Design review of a minibinder against a putative Se/S carrier protein-like domain

The binder covers an exposed β-strand near the target's C-terminus, the loops at either end of that strand, and a neighbouring patch that includes the N-terminus. The target is a putative Se/S carrier protein-like domain-containing protein from Eubacteriales. Every structure here is a prediction, and every outcome is inferred from those predictions, with nothing measured.

Target sequence: MPYQETFDILSFRSRQHALHFAQILQDQGIPTQVMSTPKEVAVGCGLSLRFSPYMTGRILPLCRQYNTPVIGCYHVARMGANTIITRIPL

Starting binder, 91 residues: GSAFLPAHLSRRENEELLRALWRLYRRRQGVRDLSFREFLSNEIFVVYEPPPPDPDAPLVEMRVRRADGSEDELAISARELDRALRRVRAQ

Co-folded model of the target and the binder:
């Protein structure tokens, strides 16, 4: 059976918005990684914040509180050459 | 009940989804002899959104990149996915 890697992302159109929100999450003690937005989510350049699915319930209320402009929130599962992306409602 | 899947899919739910998509892919592309293993050997990108109000509106967008570099793009409605998932689960 192929290894399954799972994580959630919050995707941004602006580098500034991504980095600013990353700072907000760091101030809250919420670990995230900055990464390039997967091509399956959006065409072109962009940044996303990757985090544990267990943290999504804490992150989305903060996104709404700070009215941060985002493309969306997604759950990502990777199994070999296959990627399944599920959109998480904001 | 609804066959719609949650946003955070379990490993089993991911496999069920891929098997449902394999069945739909074979039918639409007319490749009845394509095995599940052969299907999975392609680069498959699936974007799944939580259920729309219209069951005939696209729910899943799937892109399959074949070895020769060609790409297939399928938009699959909630109704179609529900039927395929039920068949996978009933086996």
């Amino acid at each position: 059976m192929p290894y399954q890697e799972t994580f959630d992302i919050l995707s941004f159109r602006s580098r500034q918005h991504a980095l600013h929100f990353a700072q907000i999450l760091q101030d809250q003690g919420i670990p995230t990684q900055v990464m390039s937005t997967p091509k399956e989510v959006a065409v072109g350049c962009g940044l996303s914040l990757r985090f544990s699915p267990y943290m999504t319930g804490r992150i989305l209320p903060l996104c709404r509180q700070y009215n941060t402009p985002v493309i969306g929130c997604y759950h990502v599962a990777r199994m070999g050459a296959n990627t399944i992306i599920t959109r998480i409602p904001l | 009940g609804s066959a719609f899947l949650p946003a955070h899919l379990s490993r089993r739910e991911n496999e069920e989804l891929l098997r449902a998509l394999w069945r739909l892919y074979r039918r639409r592309q007319g490749v009845r002899d394509l095995s599940f293993r052969e299907f999975l050997s392609n680069e498959i990108f699936v974007v799944y959104e939580p259920p729309p109000p219209d069951p005939d509106a696209p729910l899943v967008e799937m892109r399959v990149r074949r070895a020769d570099g060609s790409e297939d793009e399928l938009a699959i409605s909630a109704r179609e996915l529900d039927r395929a998932l039920r068949r996978v689960r009933a086996q």

Target residues are always marked as such, and all others belong to the binder. At the start, I44, V46 and Y48 in the binder's first strand pair through backbone hydrogen bonds with target T83, I85 and R87. N14, L17 and L18 of the first helix gather around target I84, while H8 hydrogen-bonds to target D8. Each variant is built on and compared with the template, the best design so far, and its substitutions are carried forward only if it ranks better.

1. L18A/P50V. L18 rests against target I84, and P50, in the loop after the first strand, lies on target R87 and P89. The variant ranks worse. No reliable pose emerges, but alanine may leave target I84 less covered, and valine may loosen a loop that proline constrains.

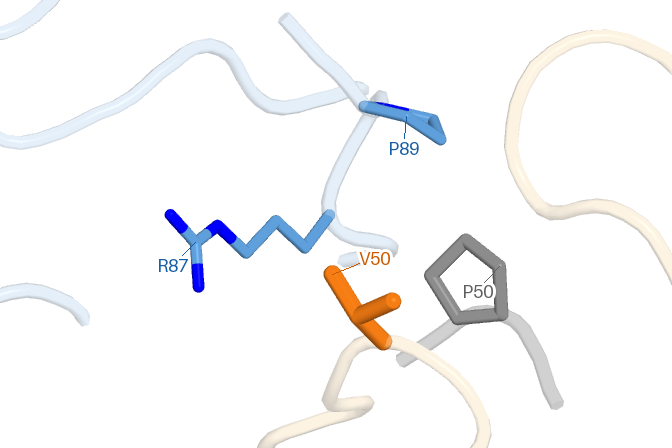
P50V laid onto the template's pose near target R87 and P89, with the old side chain gray, the new one orange and target residues blue. Throughout, dashed lines are the polar contacts of just the one model drawn; the discussion ignores those that don't recur across predictions.

2. A7P/N14L. The backbone of A7, in the N-terminal loop, hydrogen-bonds to target T86, and N14 touches target M79 and I84. The pair is predicted to be deleterious. The binder's placement becomes uncertain, and neither substitution can be singled out.

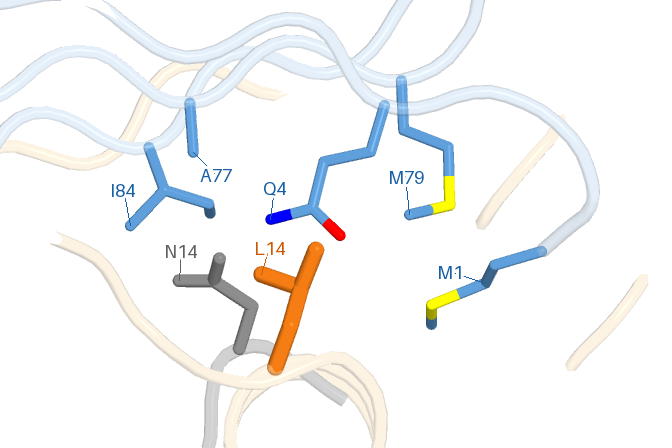
N14L with target M1, Q4, A77, M79 and I84.

3. L18I/V47I. L18 contacts target I84, while V47 in the first strand only grazes target E40 and I85. The modelled interaction gets weaker, with no dependable pose. Both changes preserve hydrophobicity, so shape may matter: isoleucine branches closer to the backbone than leucine and suits a helix less well.

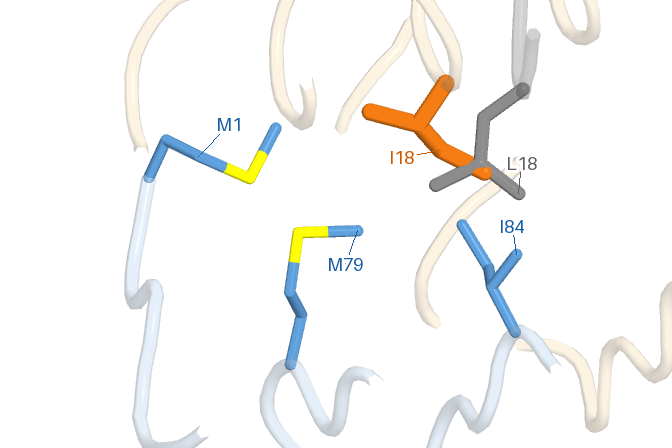
L18I beside target M1, M79 and I84.

4. E61R. E61, in the second strand, has no consistent contact with the target. This variant ranks better and becomes the template. R61 finds no consistent partner either, although the I44 backbone gains a hydrogen bond to target N82. The charge reversal may help indirectly, but local contacts do not explain the result.

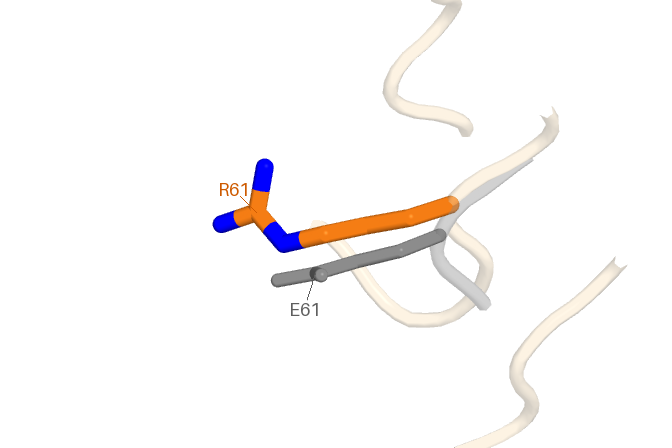
E61R, with no target residue near enough to draw.

5. A7N/I44H. A7 bonds to target T86 and, in this template, touches target I88. I44 pairs with the backbone of target A81 and T83 and leans on target N82. The substitutions are predicted to impair binding severely, and the model settles on no pose. Histidine may support the paired strand less well than isoleucine, though A7N could contribute.

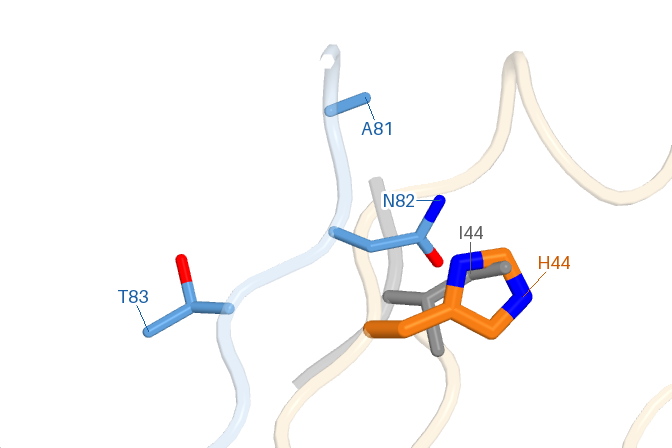
I44H next to target A81, N82 and T83.

6. N42Y/I44V. N42, in the loop before the first strand, brushes target A81 and N82, and I44 lies along target A81 to T83. By the model, this variant is less likely to bind. Its contacts are unresolved. Tyrosine might crowd the loop, or the shorter valine might lose packing.

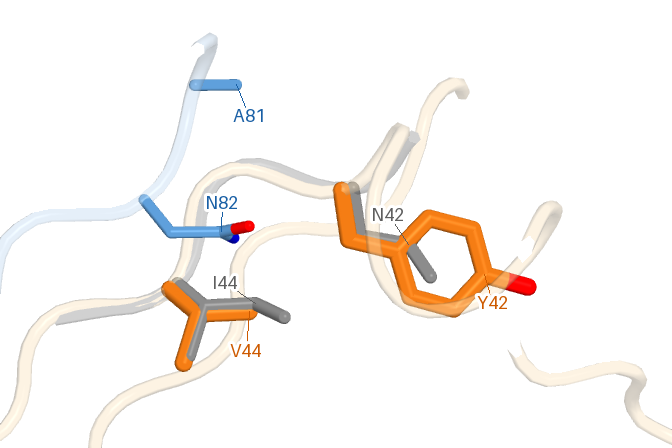
I44V and N42Y near target A81 and N82.

7. N14L/L40Q. N14 touches target M79 and I84. L40, in the second helix, contacts target M1 and hydrogen-bonds through its backbone to target N82. The pair is predicted to be neutral. L14 adds target A77 to its contacts, while Q40 keeps the backbone bond but loses target M1. Elsewhere, N42 replaces I44 in bonding to target N82, and V47 settles against target E40. Gains and losses may cancel.

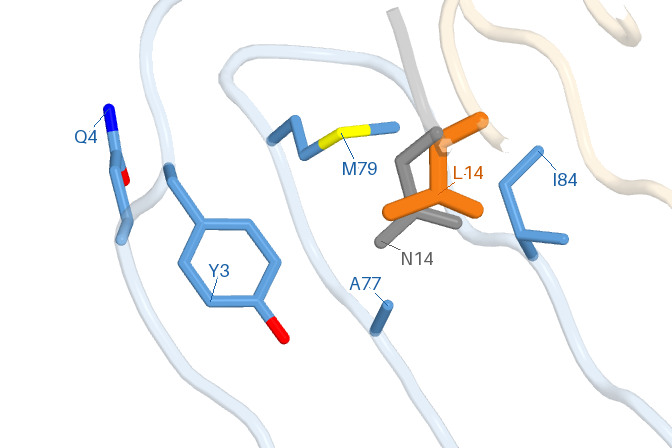
N14L among target Y3, Q4, A77, M79 and I84.

8. N14L/L40A. The substitutions again replace N14, on target M79 and I84, and L40, on target M1 and N82. The ranking is essentially unchanged. Contacts shift as in variant 7, and R11 also hydrogen-bonds to target Q4. Even alanine keeps the bond to target N82, as expected for one made by the backbone.

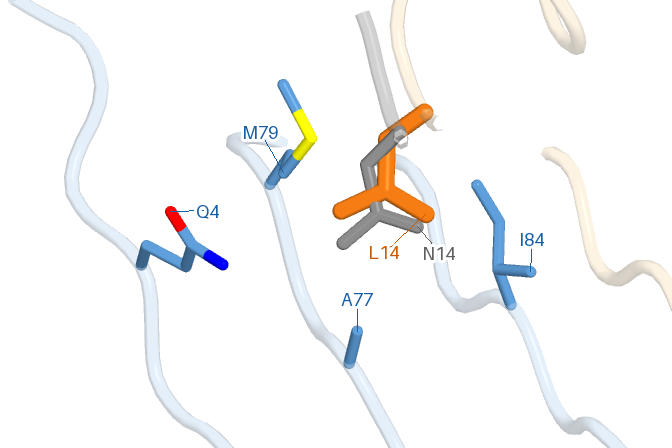
N14L with target Q4, A77, M79 and I84.

9. N14L/F45E. N14 meets target M79 and I84, and the ring of F45, in the first strand, lies across target E40 and T83. The variant ranks far worse and cannot be placed reliably. Since N14L appears in two neutral variants, F45E is the likelier cause: it removes aromatic packing and would put a negative charge beside target E40.

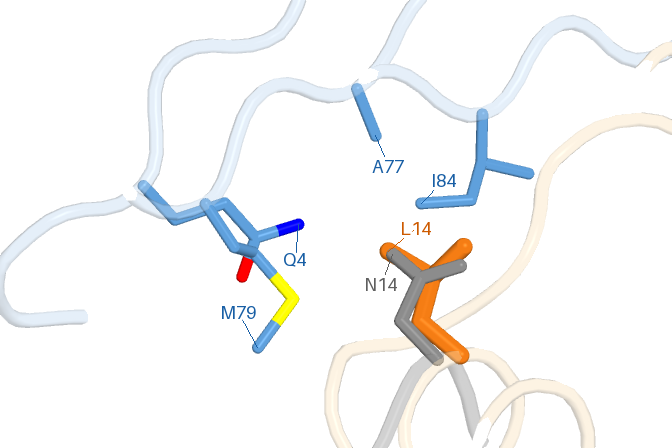
N14L facing target Q4, A77, M79 and I84.

10. R11I/V46W. R11, in the first helix, skims target M1 to Q4. V46 pairs with target T83 and I85 and packs against target I84. The modelled interaction gets much weaker, leaving no trustworthy pose. Tryptophan is plausibly too bulky for the middle of the paired strand, although losing the arginine may also matter.

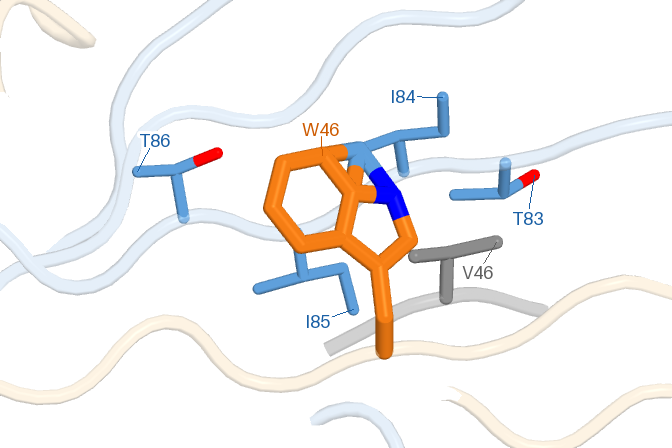
V46W against target T83, I84, I85 and T86.

11. P6I/F45R. P6, in the N-terminal loop, makes marginal contact with target T86, and F45 covers target E40 and T83. The pair is predicted to be strongly deleterious, and the binding geometry is uncertain. Arginine could complement target E40 in charge, so this result and variant 9 suggest that the ring itself matters, though P6I is not tested separately.

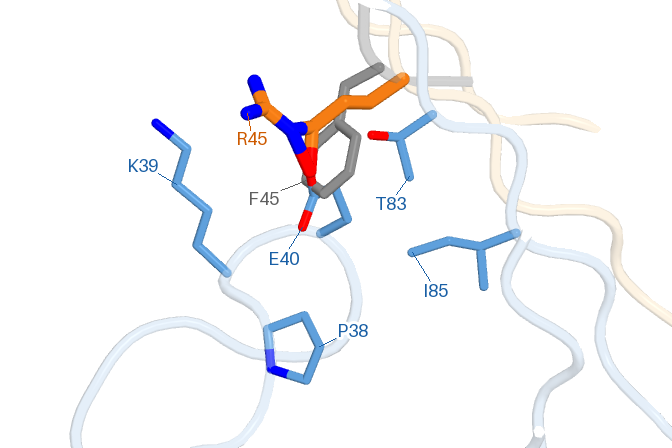
F45R with target P38, K39, E40, T83 and I85.

12. L18A/E43R. In this template L18 reaches both target M79 and I84, while E43, at the start of the first strand, lightly touches target A81 and N82. The model makes this variant far less likely to bind and offers no firm pose. Both variants containing L18A fall behind, which is consistent with lost hydrophobic packing, and E43R may add to the cost.

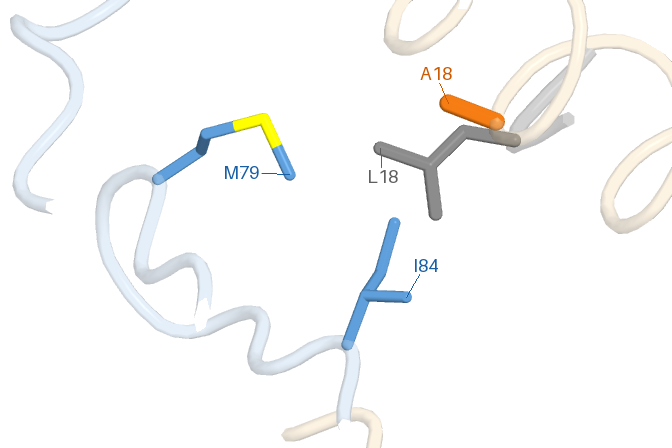
L18A laid onto the template's pose beside target M79 and I84.

13. L40N. L40 contacts target M1 and bonds through its backbone to target N82. This single substitution is predicted to impair binding, and the new contacts cannot be assigned. Glutamine and alanine are tolerated here alongside N14L, so asparagine's poorer fit to a helix may be responsible, or N14L may offset a loss in those variants.

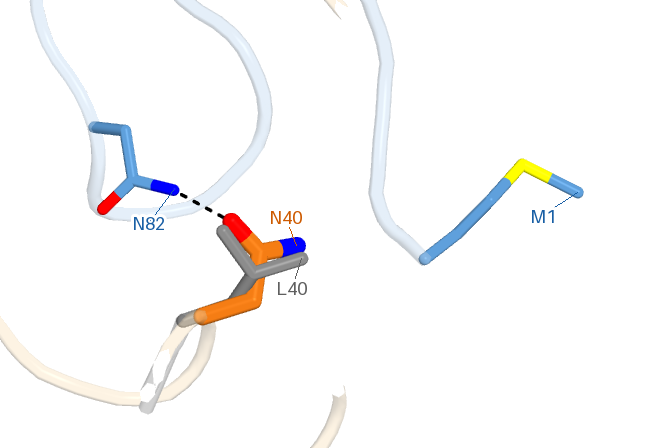
L40N near target M1 and N82.

14. A7P/F45E. A7 engages target T86 and I88, and F45 sits on target E40 and T83. The variant ranks worse, without a well-defined pose. Trading the ring for an acid next to target E40 is again a plausible cause, though the proline's share is unknown.

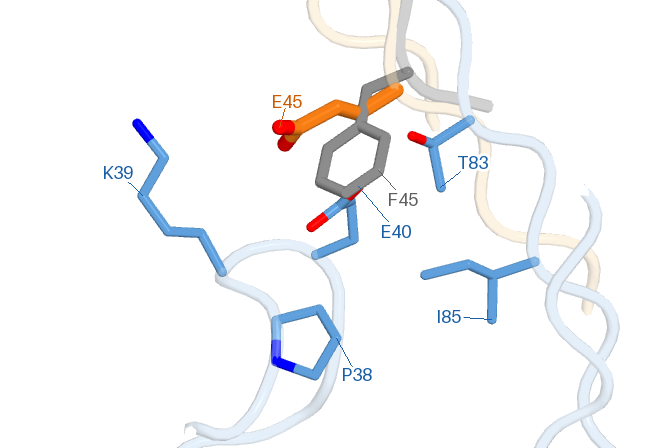
F45E with target P38, K39, E40, T83 and I85.

15. R11E/E49A. R11 grazes target M1 to Q4, and E49, just past the first strand, grazes target R87. Predicted binding is greatly impaired, and no reliable complex results. Such light contacts do not explain so large a drop, although glutamate may suit the target's N-terminal segment poorly.

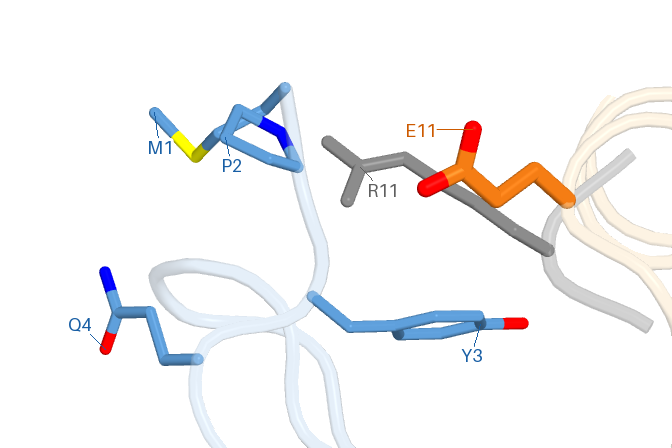
R11E beside target M1, P2, Y3 and Q4.

16. L9P/L40V. L9, in the loop before the first helix, scarcely reaches target H75, and L40 contacts target M1 and N82. The variant ranks far better and becomes the template. P9 now packs against target T86, while V40 keeps the bond to target N82 and gives up target M1. V47 closes on target E40 and I85, N42 takes over I44's bond to target N82, and Y48 loses its pairing with target R87. Proline may hold the loop in a favorable shape, but neither substitution is isolated.

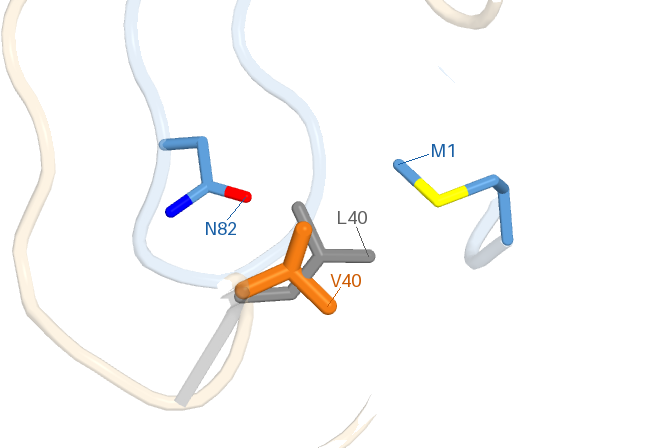
L40V near target M1 and N82.

17. A7P. A7 makes a backbone hydrogen bond to target T86 and touches target I88. The substitution is predicted to be neutral, so the template stays. P7 contacts target I88 and P89 but loses the bond, as fits a residue with no backbone NH. The extra packing may roughly repay that loss.

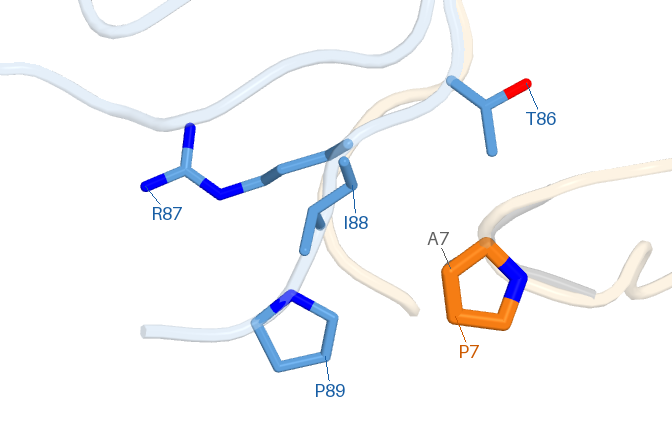
A7P along target T86, R87, I88 and P89.

18. A7P/L81V. A7 contacts target T86 and I88, while L81, in the third helix, has no lasting target contact. The pair is predicted to be beneficial and is carried forward. P7 makes the same trade as before, Y48 regains its pairing with target R87, and V47 loses its packing against target I85. Comparison with variant 17 points to L81V, at least alongside P7. V81 has no lasting target contact either, so its effect is presumably indirect.

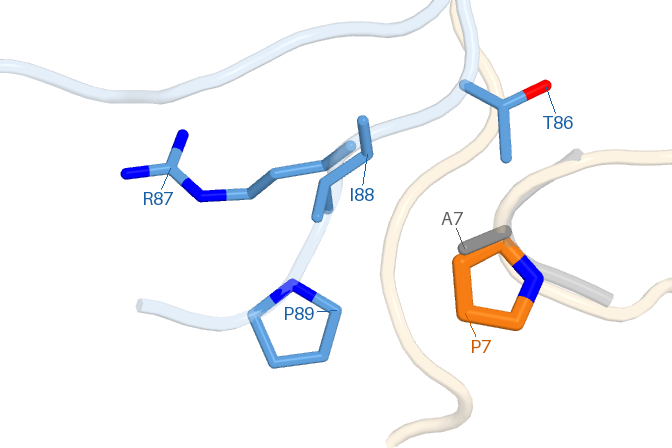
A7P with target T86, R87, I88 and P89.

19. N14Y/L18Q. In this template N14 hydrogen-bonds to target Q4 and touches target M79 and I84, and L18 rests on target I84. The modelled interaction gets weaker. Y14 bonds to target H75 instead and packs against target H75, A77, M79 and I84. Q18 leaves target I84 to touch target M79 and bond to target N82. P9 loses target T86, and R11 trades its bonds to target M1 and P2 for one to target Q4. The new contacts probably fail to make up for disturbed neighbours and the missing leucine.

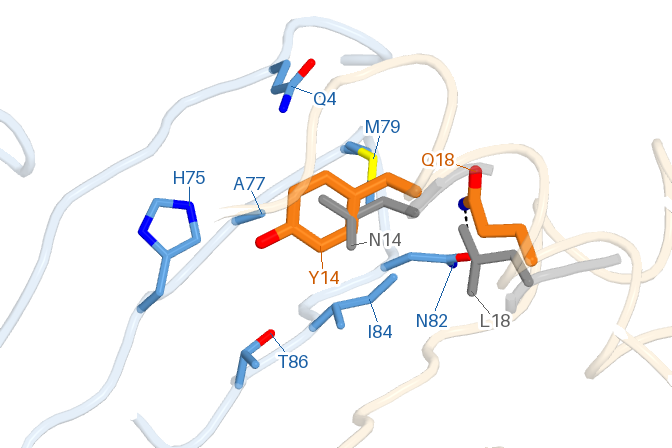
N14Y and L18Q among target Q4, H75, A77, M79, N82, I84 and T86.

The best design overall is variant 18, which carries A7P/L9P/L40V/E61R/L81V. It ranks far better than the start, and its interface is predicted with confidence.

Final sequence: GSAFLPPHPSRRENEELLRALWRLYRRRQGVRDLSFREFVSNEIFVVYEPPPPDPDAPLVRMRVRRADGSEDELAISAREVDRALRRVRAQ

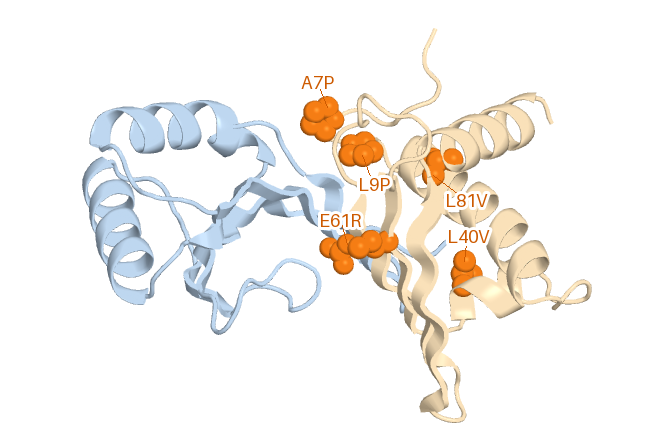
The final complex, with the target pale blue, the binder pale orange and side chains that differ from the start as orange spheres.

The predictions favor a binder that extends the target's sheet, with I44, V46 and Y48 pairing along target A81 to R87 and the backbones of V40 and N42 holding target N82. They favor moderate, branched hydrophobic side chains at 44 and 46, an aromatic ring at 45 over target E40 and T83, and leucine at 18, which covers target I84 together with L17 and N14.

Around that core, the best model places P9 on target T86 and P7 on target I88 and P89. H8 hydrogen-bonds to target D8, and R11 to the backbone of target M1 and P2. Positive side chains appear to suit target E40: in this model R61 bonds to its backbone, and R63 forms a salt bridge with it despite lying near target K39. The combination of P9 and V40 is favored, as is V81 away from the interface.

The predictions disfavor charge at 45, great bulk at 46, asparagine at 40, and the replacements tried for R11, L18 and I44. Except for L40N, these cautions come from paired substitutions, so the blame on any one position remains an inference.